# Side-chain swaps in a minibinder against a DUF305 domain-containing protein

The target was a DUF305 domain-containing protein.

Target sequence: MKITNSLFVILMLSLPAISAEHSEMKMSDISSSASSSSSSSSQEYMSGMKGMHDKMMAAVKESDPDKAFAKGMVAHHEGAIAMAETELKYGKDPEMRKLAQDIIKAQKGEIEQMNTWLGNQK

Starting minibinder sequence: MKKLTDKEKLLMEANEQRFFQTGFAEQFEELYTRKTKDKKKGKKAAKKMLKEFDRFFKFMLKIIEKMN

Backbone model:
Amino acid sequence: MKITNSLFVILMLSLPAISAEHSEMKMSDISSSASSSSSSSSQEYMSGMKGMHDKMMAAVKESDPDKAFAKGMVAHHEGAIAMAETELKYGKDPEMRKLAQDIIKAQKGEIEQMNTWLGNQK
Amino acid sequence: MKKLTDKEKLLMEANEQRFFQTGFAEQFEELYTRKTKDKKKGKKAAKKMLKEFDRFFKFMLKIIEKMN
């Protein structure tokens, strides 16, 4: 069965609307108490994942497949680095902190490579 | 109504990101296949993308598991 990818992407975007309905009810309650009760690390992780999502959504609009790959992967890697930086800020586990450092180092190099490539394209 | 812990909220968000990233890779596969006219290349490129998304998802799960 062939389901068009455009329809599939629309369905993926529609899922946030369903989640937003549930989140809206919980967000209202959470907004009243969560602002005062949620931990700073939890808020930073949530913000990082949302930032990743928004940037990857922008890459969905790219019609050139090589540019779409590079823009999508840059957005993904920036979010992964944000998560790793939050771990280094709040996390205490040496193994997890080491993994976070390794992720930042490796993915900054990949971002620089992809952004350099993107800057040479039209 | 059940109160959600910080870990539960983060797990829910991580799962939503995984579903979105899967859809992103599938849209990318279709785009790549259409532009290159090569279905096998489209699948291979999307598989590489999904591999990176899976590694990130596993990293998020480890962070969430170790949160207090």
């Amino acid at each position: 069965m062939k389901i068009t990818n455009s329809l599939f992407v629309i369905l993926m975007l529609s899922l946030p609307a369903i989640s937003a309905e549930h989140s809206e009810m919980k967000m209202s309650d959470i907004s009243s108490s969560a602002s005062s009760s949620s931990s700073s690390s939890s808020q930073e992780y949530m913000s990082g994942m949302k930032g990743m999502h928004d940037k990857m959504m922008a890459a969905v609009k790219e019609s050139d497949p090589d540019k779409a790959f590079a823009k999508g992967m840059v957005a993904h890697h920036e979010g992964a680095i944000a998560m790793a930086e939050t771990e280094l800020k709040y996390g205490k586990d040496p193994e997890m902190r080491k993994l976070a450092q390794d992720i930042i180092k490796a993915q900054k190099g990949e971002i620089e490579q992809m952004n350099t490539w993107l800057g040479n394209q039209k | 109504m059940k109160k959600l812990t910080d870990k539960e909220k983060l797990l829910m968000e991580a799962n939503e990101q995984r579903f979105f990233q899967t859809g992103f890779a599938e849209q990318f596969e279709e785009l790549y296949t259409r532009k290159t006219k090569d279905k096998k290349k489209g699948k291979k490129a999307a598989k590489k993308m999904l591999k990176e998304f899976d590694r990130f998802f596993k990293f998020m799960l480890k962070i969430i598991e170790k949160m207090n």

All structures described here were computed, and every effect on binding is a prediction rather than a measurement.

Step 1. The binder swap A45L made predicted binding far stronger than that of the starting design. A45, in the binder's second helix, had made no lasting contact with the target, whereas leucine just reached target F69. A longer nonpolar side chain may have filled space beside that ring or steadied the binder's own helices, but so light a contact did not explain the size of the gain. This variant became the incumbent, the best design so far and the basis for the next swap.

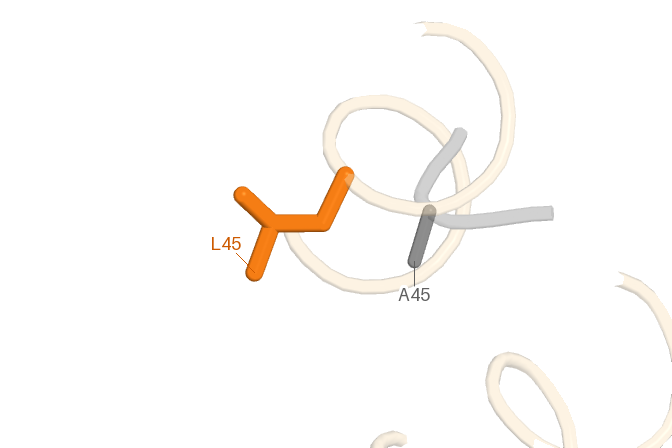
The A45L swap, with the old side chain in gray and the new one in orange; target residues, blue in the close-ups, were too distant to be drawn here. These views use one predicted model apiece and draw its polar contacts as dashes; a bond that most other predictions lack is treated as absent in the text.

Step 2. F24V+L31Q+K35N, all in helix 1, scored far below the incumbent and was discarded. Binder F24 had packed against target M56, A59, V60 and G72, while the smaller valine only grazed M56 and V60. L31 had rested on target S63 and P65, and K35 on P65, but their replacements made only glancing contacts. Lost packing on this largely nonpolar surface was the likely cause, although it could not be assigned to any one swap.

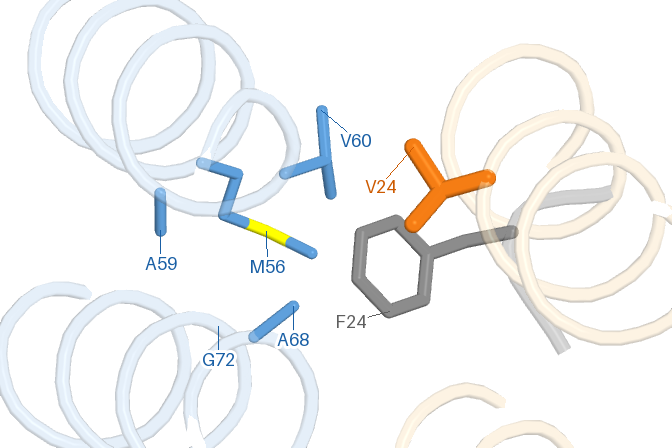
The F24V swap, shown with target M56, A59, V60, A68 and G72.

Step 3. With I63L in helix 2, the binder was predicted to bind more weakly, and the incumbent stood. Isoleucine had lain against target Y45. Leucine kept that contact and also reached target E87 and M96, but the binder shifted on the target. Moving the side chain's branch point may have disturbed the fit of the helix, and the added contacts brought no net benefit.

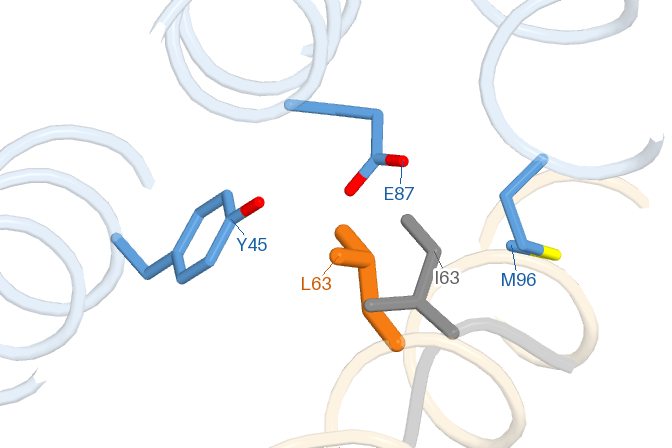
The I63L swap beside target Y45, E87 and M96.

Step 4. K66R, near the end of helix 2, left predicted binding essentially unchanged and was not kept. Lysine had formed a salt bridge with target D93 and leaned on target M96. Arginine preserved both interactions and also paired with target E95. The extra charge pairing apparently added little, as is common where water competes for charged groups.

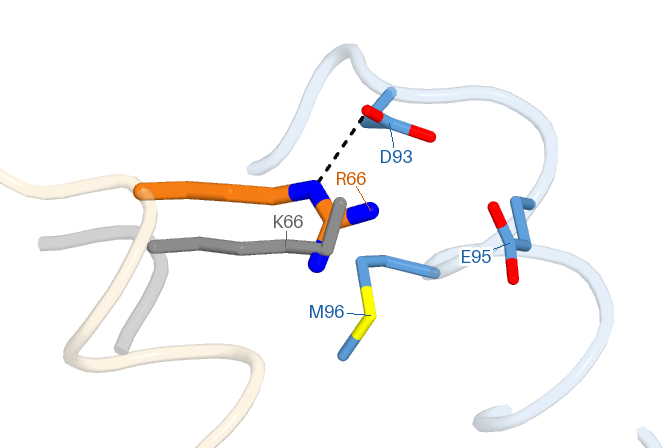
The K66R swap with target D93, E95 and M96.

Step 5. The helix 1 combination D6T+M12F+E16I was expected to reduce affinity sharply and was dropped. Binder D6 had hydrogen-bonded to target S42 and to the backbone of target S39, whereas threonine merely brushed S42. Binder M12 and E16 had both touched target L15, and neither replacement held a contact. A new contact between binder M67 and target Y45 did not compensate. The lost hydrogen bonds offered a plausible explanation, but D6T was never tested alone.

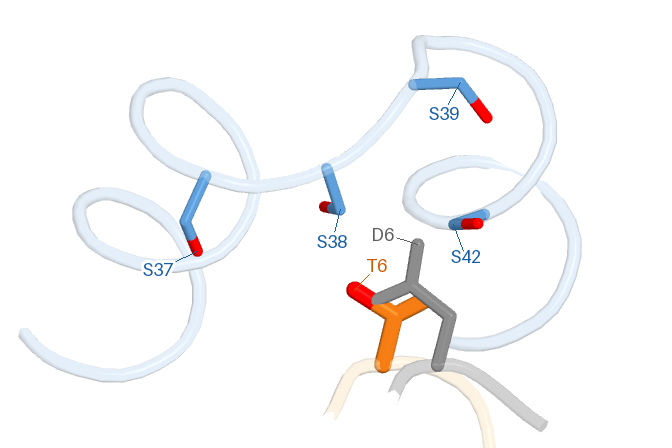
The D6T swap near target S37, S38, S39 and S42.

Step 6. M1F scored level with the incumbent and was not carried forward. Neither methionine nor phenylalanine engaged the target consistently from the binder's N-terminal loop, so the aromatic ring presumably had nothing to pack against.

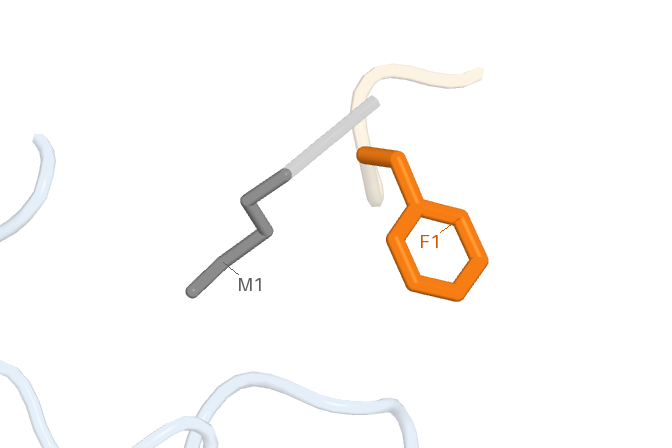
The M1F swap, with the old binder overlaid on the new pose and no target residue near enough to draw.

Step 7. Swap N15Q in helix 1 made no appreciable difference to predicted binding, and asparagine was retained. The swap lengthened an amide side chain by one methylene group, but neither version had a stable partner on the target.

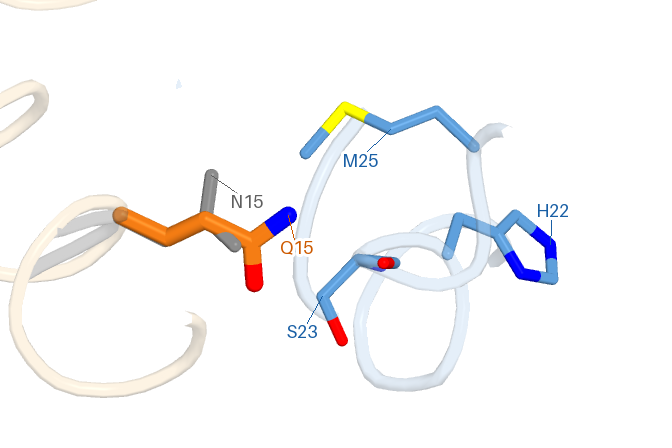
The N15Q swap with target H22, S23 and M25, the old binder superimposed on the new pose.

Step 8. The F19M variant was predicted to bind about as tightly as the incumbent, which stayed in place. The pose moved, but neither side chain at this helix 1 position settled against the target. The ring of binder F19 therefore appeared dispensable for the interface.

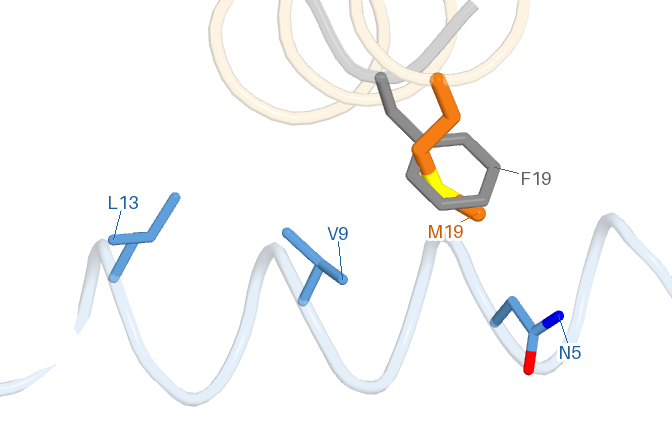
The F19M swap, shown with target N5, V9 and L13.

Step 9. After F20L, one position further along helix 1, predicted binding was far weaker, and the swap was rejected. Phenylalanine had spanned target H53, M56 and M57, while leucine touched only H53. Aromatic rings pack favorably against the flexible, sulfur-containing side chains of methionines. The result suggested that this site needed the reach and flat face of a ring, and that hydrophobicity alone was insufficient.

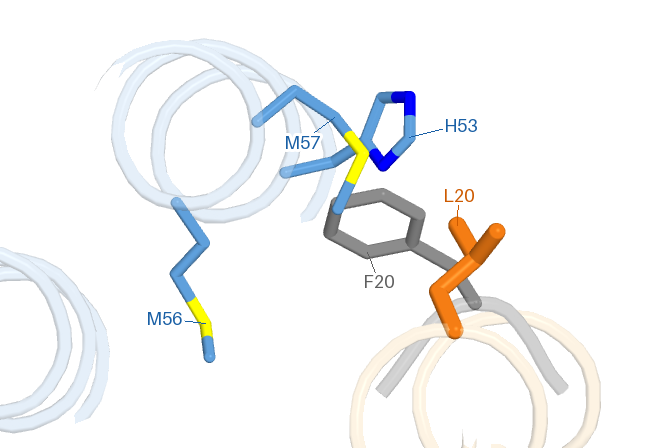
The F20L swap beside target H53, M56 and M57.

Step 10. K66Q was neutral for predicted affinity and was not adopted. Glutamine still lay against target M96 from the end of helix 2, but gave up the salt bridge to target D93. Together with step 4, this implied that charge pairing at binder position 66 mattered little, since neither adding nor removing it changed the outcome.

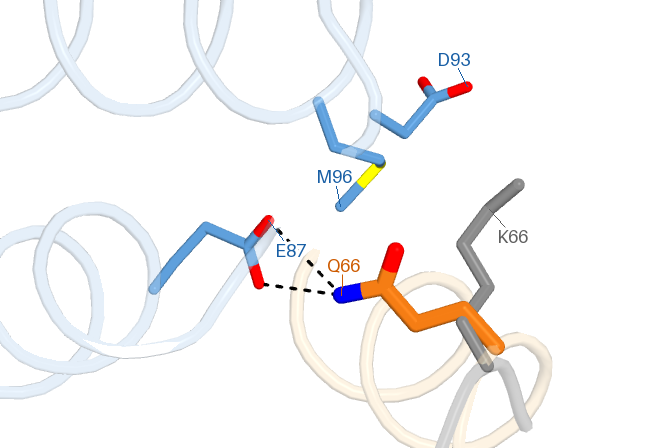
The K66Q swap with target E87, D93 and M96.

Step 11. F20R scored below the incumbent, so phenylalanine remained in helix 1. Like leucine, arginine kept the contact with target H53 and lost those with M56 and M57, this time with a shift in pose. The penalty was smaller than for leucine, a difference the contacts did not explain. Both results were consistent with the target methionines being important partners of binder F20.

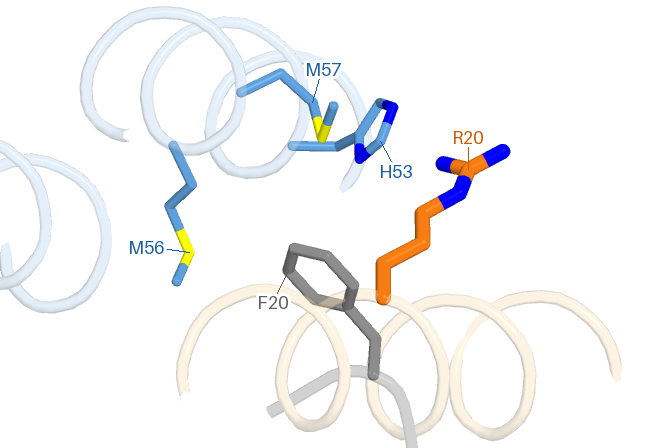
The F20R swap, shown with target H53, M56 and M57.

Step 12. Predicted binding held steady with F24W, and the incumbent was retained. Tryptophan covered the same target residues as phenylalanine (M56, A59, V60 and G72) and added a hydrogen bond to the backbone of M56. Further along helix 1, binder F28 gained contact with target P65. The site seemed to accept either aromatic residue, with no evident reward for the hydrogen bond.

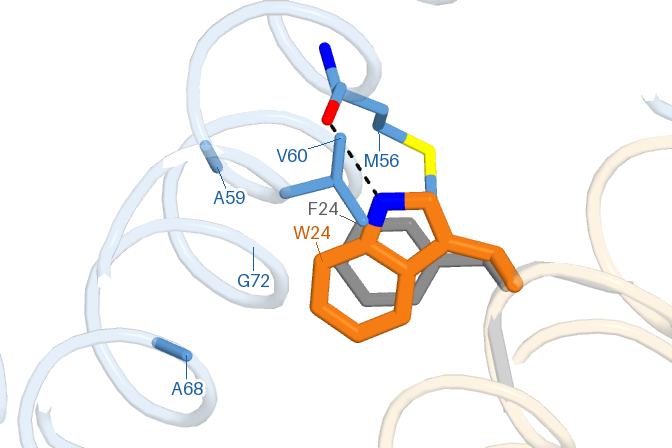
The F24W swap among target M56, A59, V60, A68 and G72, with the old binder overlaid on the new pose.

Step 13. F28M+F56L+M60I scored on a par with the incumbent and was set aside. In helix 1, methionine at position 28 kept the contact with target F69 and added P65 and A68. In helix 2, leucine at 56 retained target M52 and A80 but exchanged M83 for H76, while isoleucine at 60 still met target M49 and M83. The pose shifted, with binder Y32 hydrogen-bonding to target D66 and binder K35 forming salt bridges with target D64 and D66. Meanwhile, binder F24 lost target A59 and binder L31 lost target S63. The swapped positions may have tolerated other nonpolar residues, or gains and losses may have canceled.

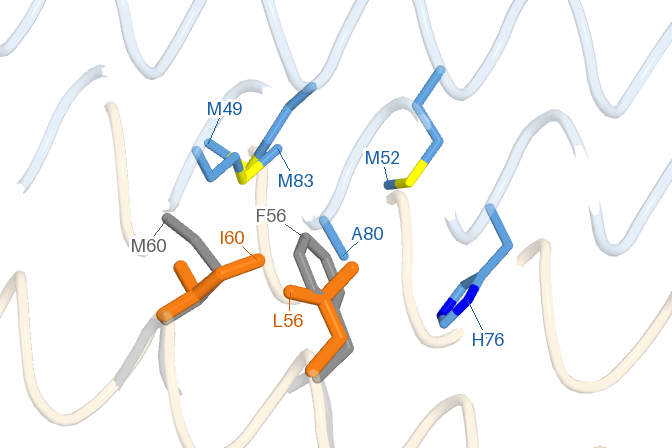
The F56L and M60I swaps with target M49, M52, H76, A80 and M83, the old binder superimposed on the new pose.

Step 14. Q27W in helix 1 was expected to enhance affinity, and it joined A45L in the incumbent. Glutamine had only skimmed target V60, whereas tryptophan packed against both V60 and A68. Elsewhere, binder F28, K35 and I63 picked up contacts with target P65, S63 and E87, respectively. The broad indole ring probably covered small nonpolar side chains that the polar amide had left exposed, extending the patch occupied by binder F24.

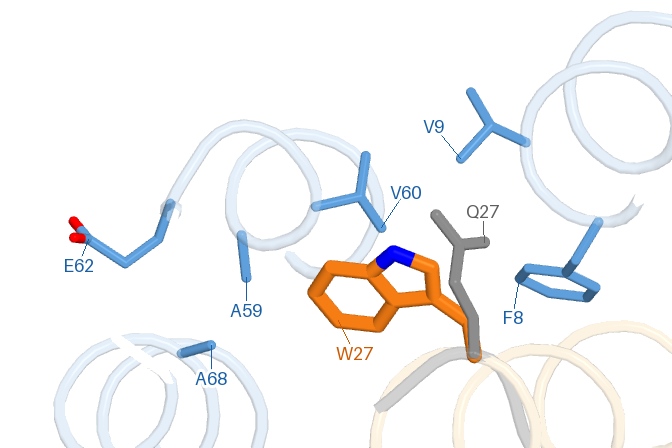
The Q27W swap with target F8, V9, A59, V60, E62 and A68, the old binder overlaid on the new pose.

Step 15. K39A scored about the same as the new incumbent and was not kept at this step. Position 39, early in helix 2, made no persistent target contact as either lysine or alanine, so removing the charge evidently cost the interface little.

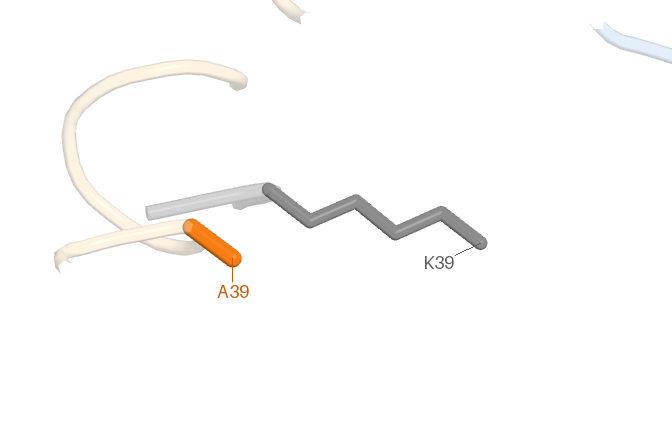
The K39A swap, with no target residue close enough to be shown.

Step 16. The helix 2 swaps E52S+I63R+K66H produced no clear change in predicted binding, and the incumbent stood. Binder E52 had packed against target M73 and H77 while sitting near the like-charged target E110. Serine removed that possible repulsion but also most of the packing. Arginine at 63 kept the contact with target Y45 and formed a salt bridge with E87, and histidine at 66 hydrogen-bonded to target D93 while staying against M96. In helix 1, binder L10 gained target M49, but D6 lost its hydrogen bond to target S42, L10 lost contact with that serine, and E13 lost target M46. The new polar interactions may simply have offset these losses.

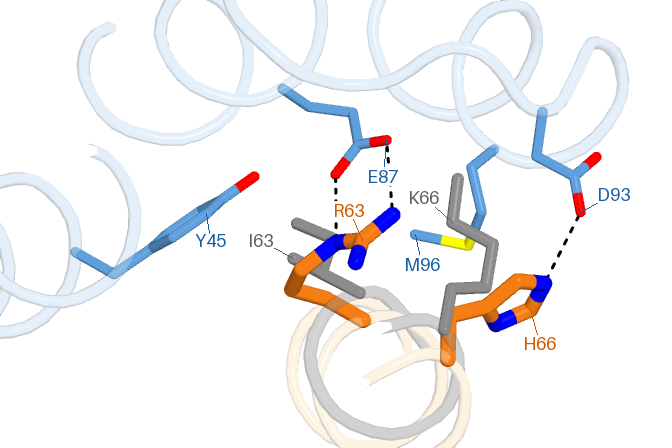
The I63R and K66H swaps beside target Y45, E87, D93 and M96.

Step 17. The A14L+Q17L+K39A variant was predicted to bind more tightly and became the incumbent. In helix 1, A14 had scarcely reached target M49, whereas leucine packed against it. Leucine at 17 kept glutamine's contacts with target M49 and H53 and added M52. Position 39 again had no lasting contact. Because K39A alone had been neutral, the gain probably came from one or both leucines, whose nonpolar side chains suited this methionine-rich surface. Their separate contributions were not resolved.

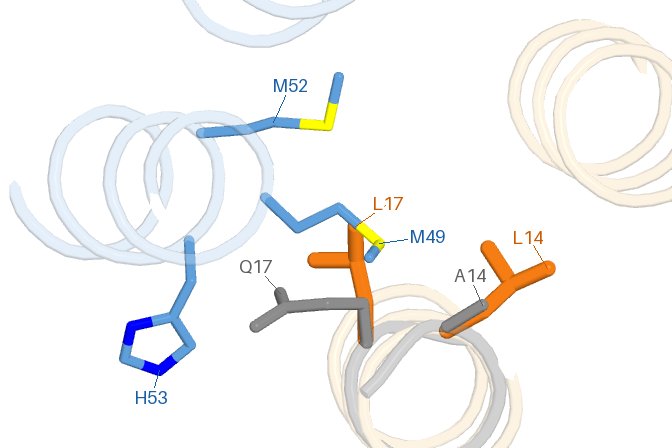
The Q17L and A14L swaps with target M49, M52 and H53.

The best design overall was that of step 17, which carried A14L+Q17L+Q27W+K39A+A45L. It scored far above the starting design, and its interface was modeled with confidence.

Final minibinder sequence: MKKLTDKEKLLMELNELRFFQTGFAEWFEELYTRKTKDAKKGKKLAKKMLKEFDRFFKFMLKIIEKMN

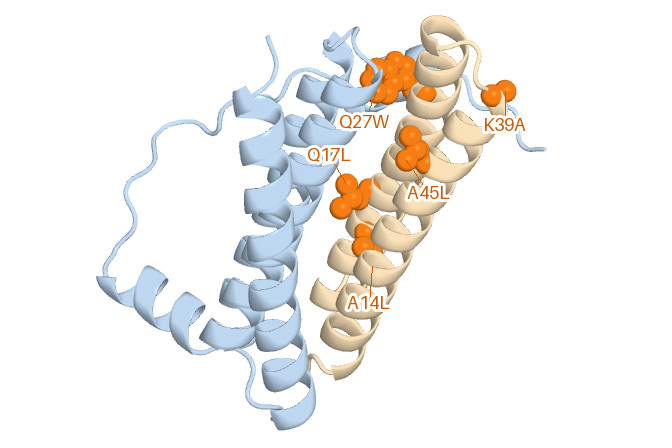
The whole final complex, with the target in pale blue, the binder in pale orange and the side chains that differ from the start as orange spheres.

Overall, the predictions favored a binder that laid large nonpolar side chains from both helices across the target's methionine-rich face. On helix 1, they favored phenylalanine at position 20 against target H53, M56 and M57, phenylalanine or tryptophan at 24 against target M56, A59, V60 and G72, and tryptophan at 27 over target V60 and A68. Leucines at 14 and 17, tested together, suited the surface around target M49. On helix 2, leucine was strongly preferred to alanine at 45, beside target F69, and isoleucine was preferred to leucine at 63, beside target Y45. Binder positions 28, 56 and 60 accepted a joint change to other nonpolar residues. Binder M49, F53 and F59 also packed against the target in the model, but were never varied.

The predictions argued against replacing binder F20 with leucine or arginine. They also disfavored the combined swaps that thinned the packing at binder positions 24, 31 and 35, or that removed the hydrogen bonds of binder D6 along with the contacts of M12 and E16. Extra salt bridges near the end of helix 2 brought no expected gain in affinity, nor did swaps at positions that stayed out of contact. The improvements in predicted binding came with larger nonpolar side chains where a small or polar residue had faced hydrophobic target surface.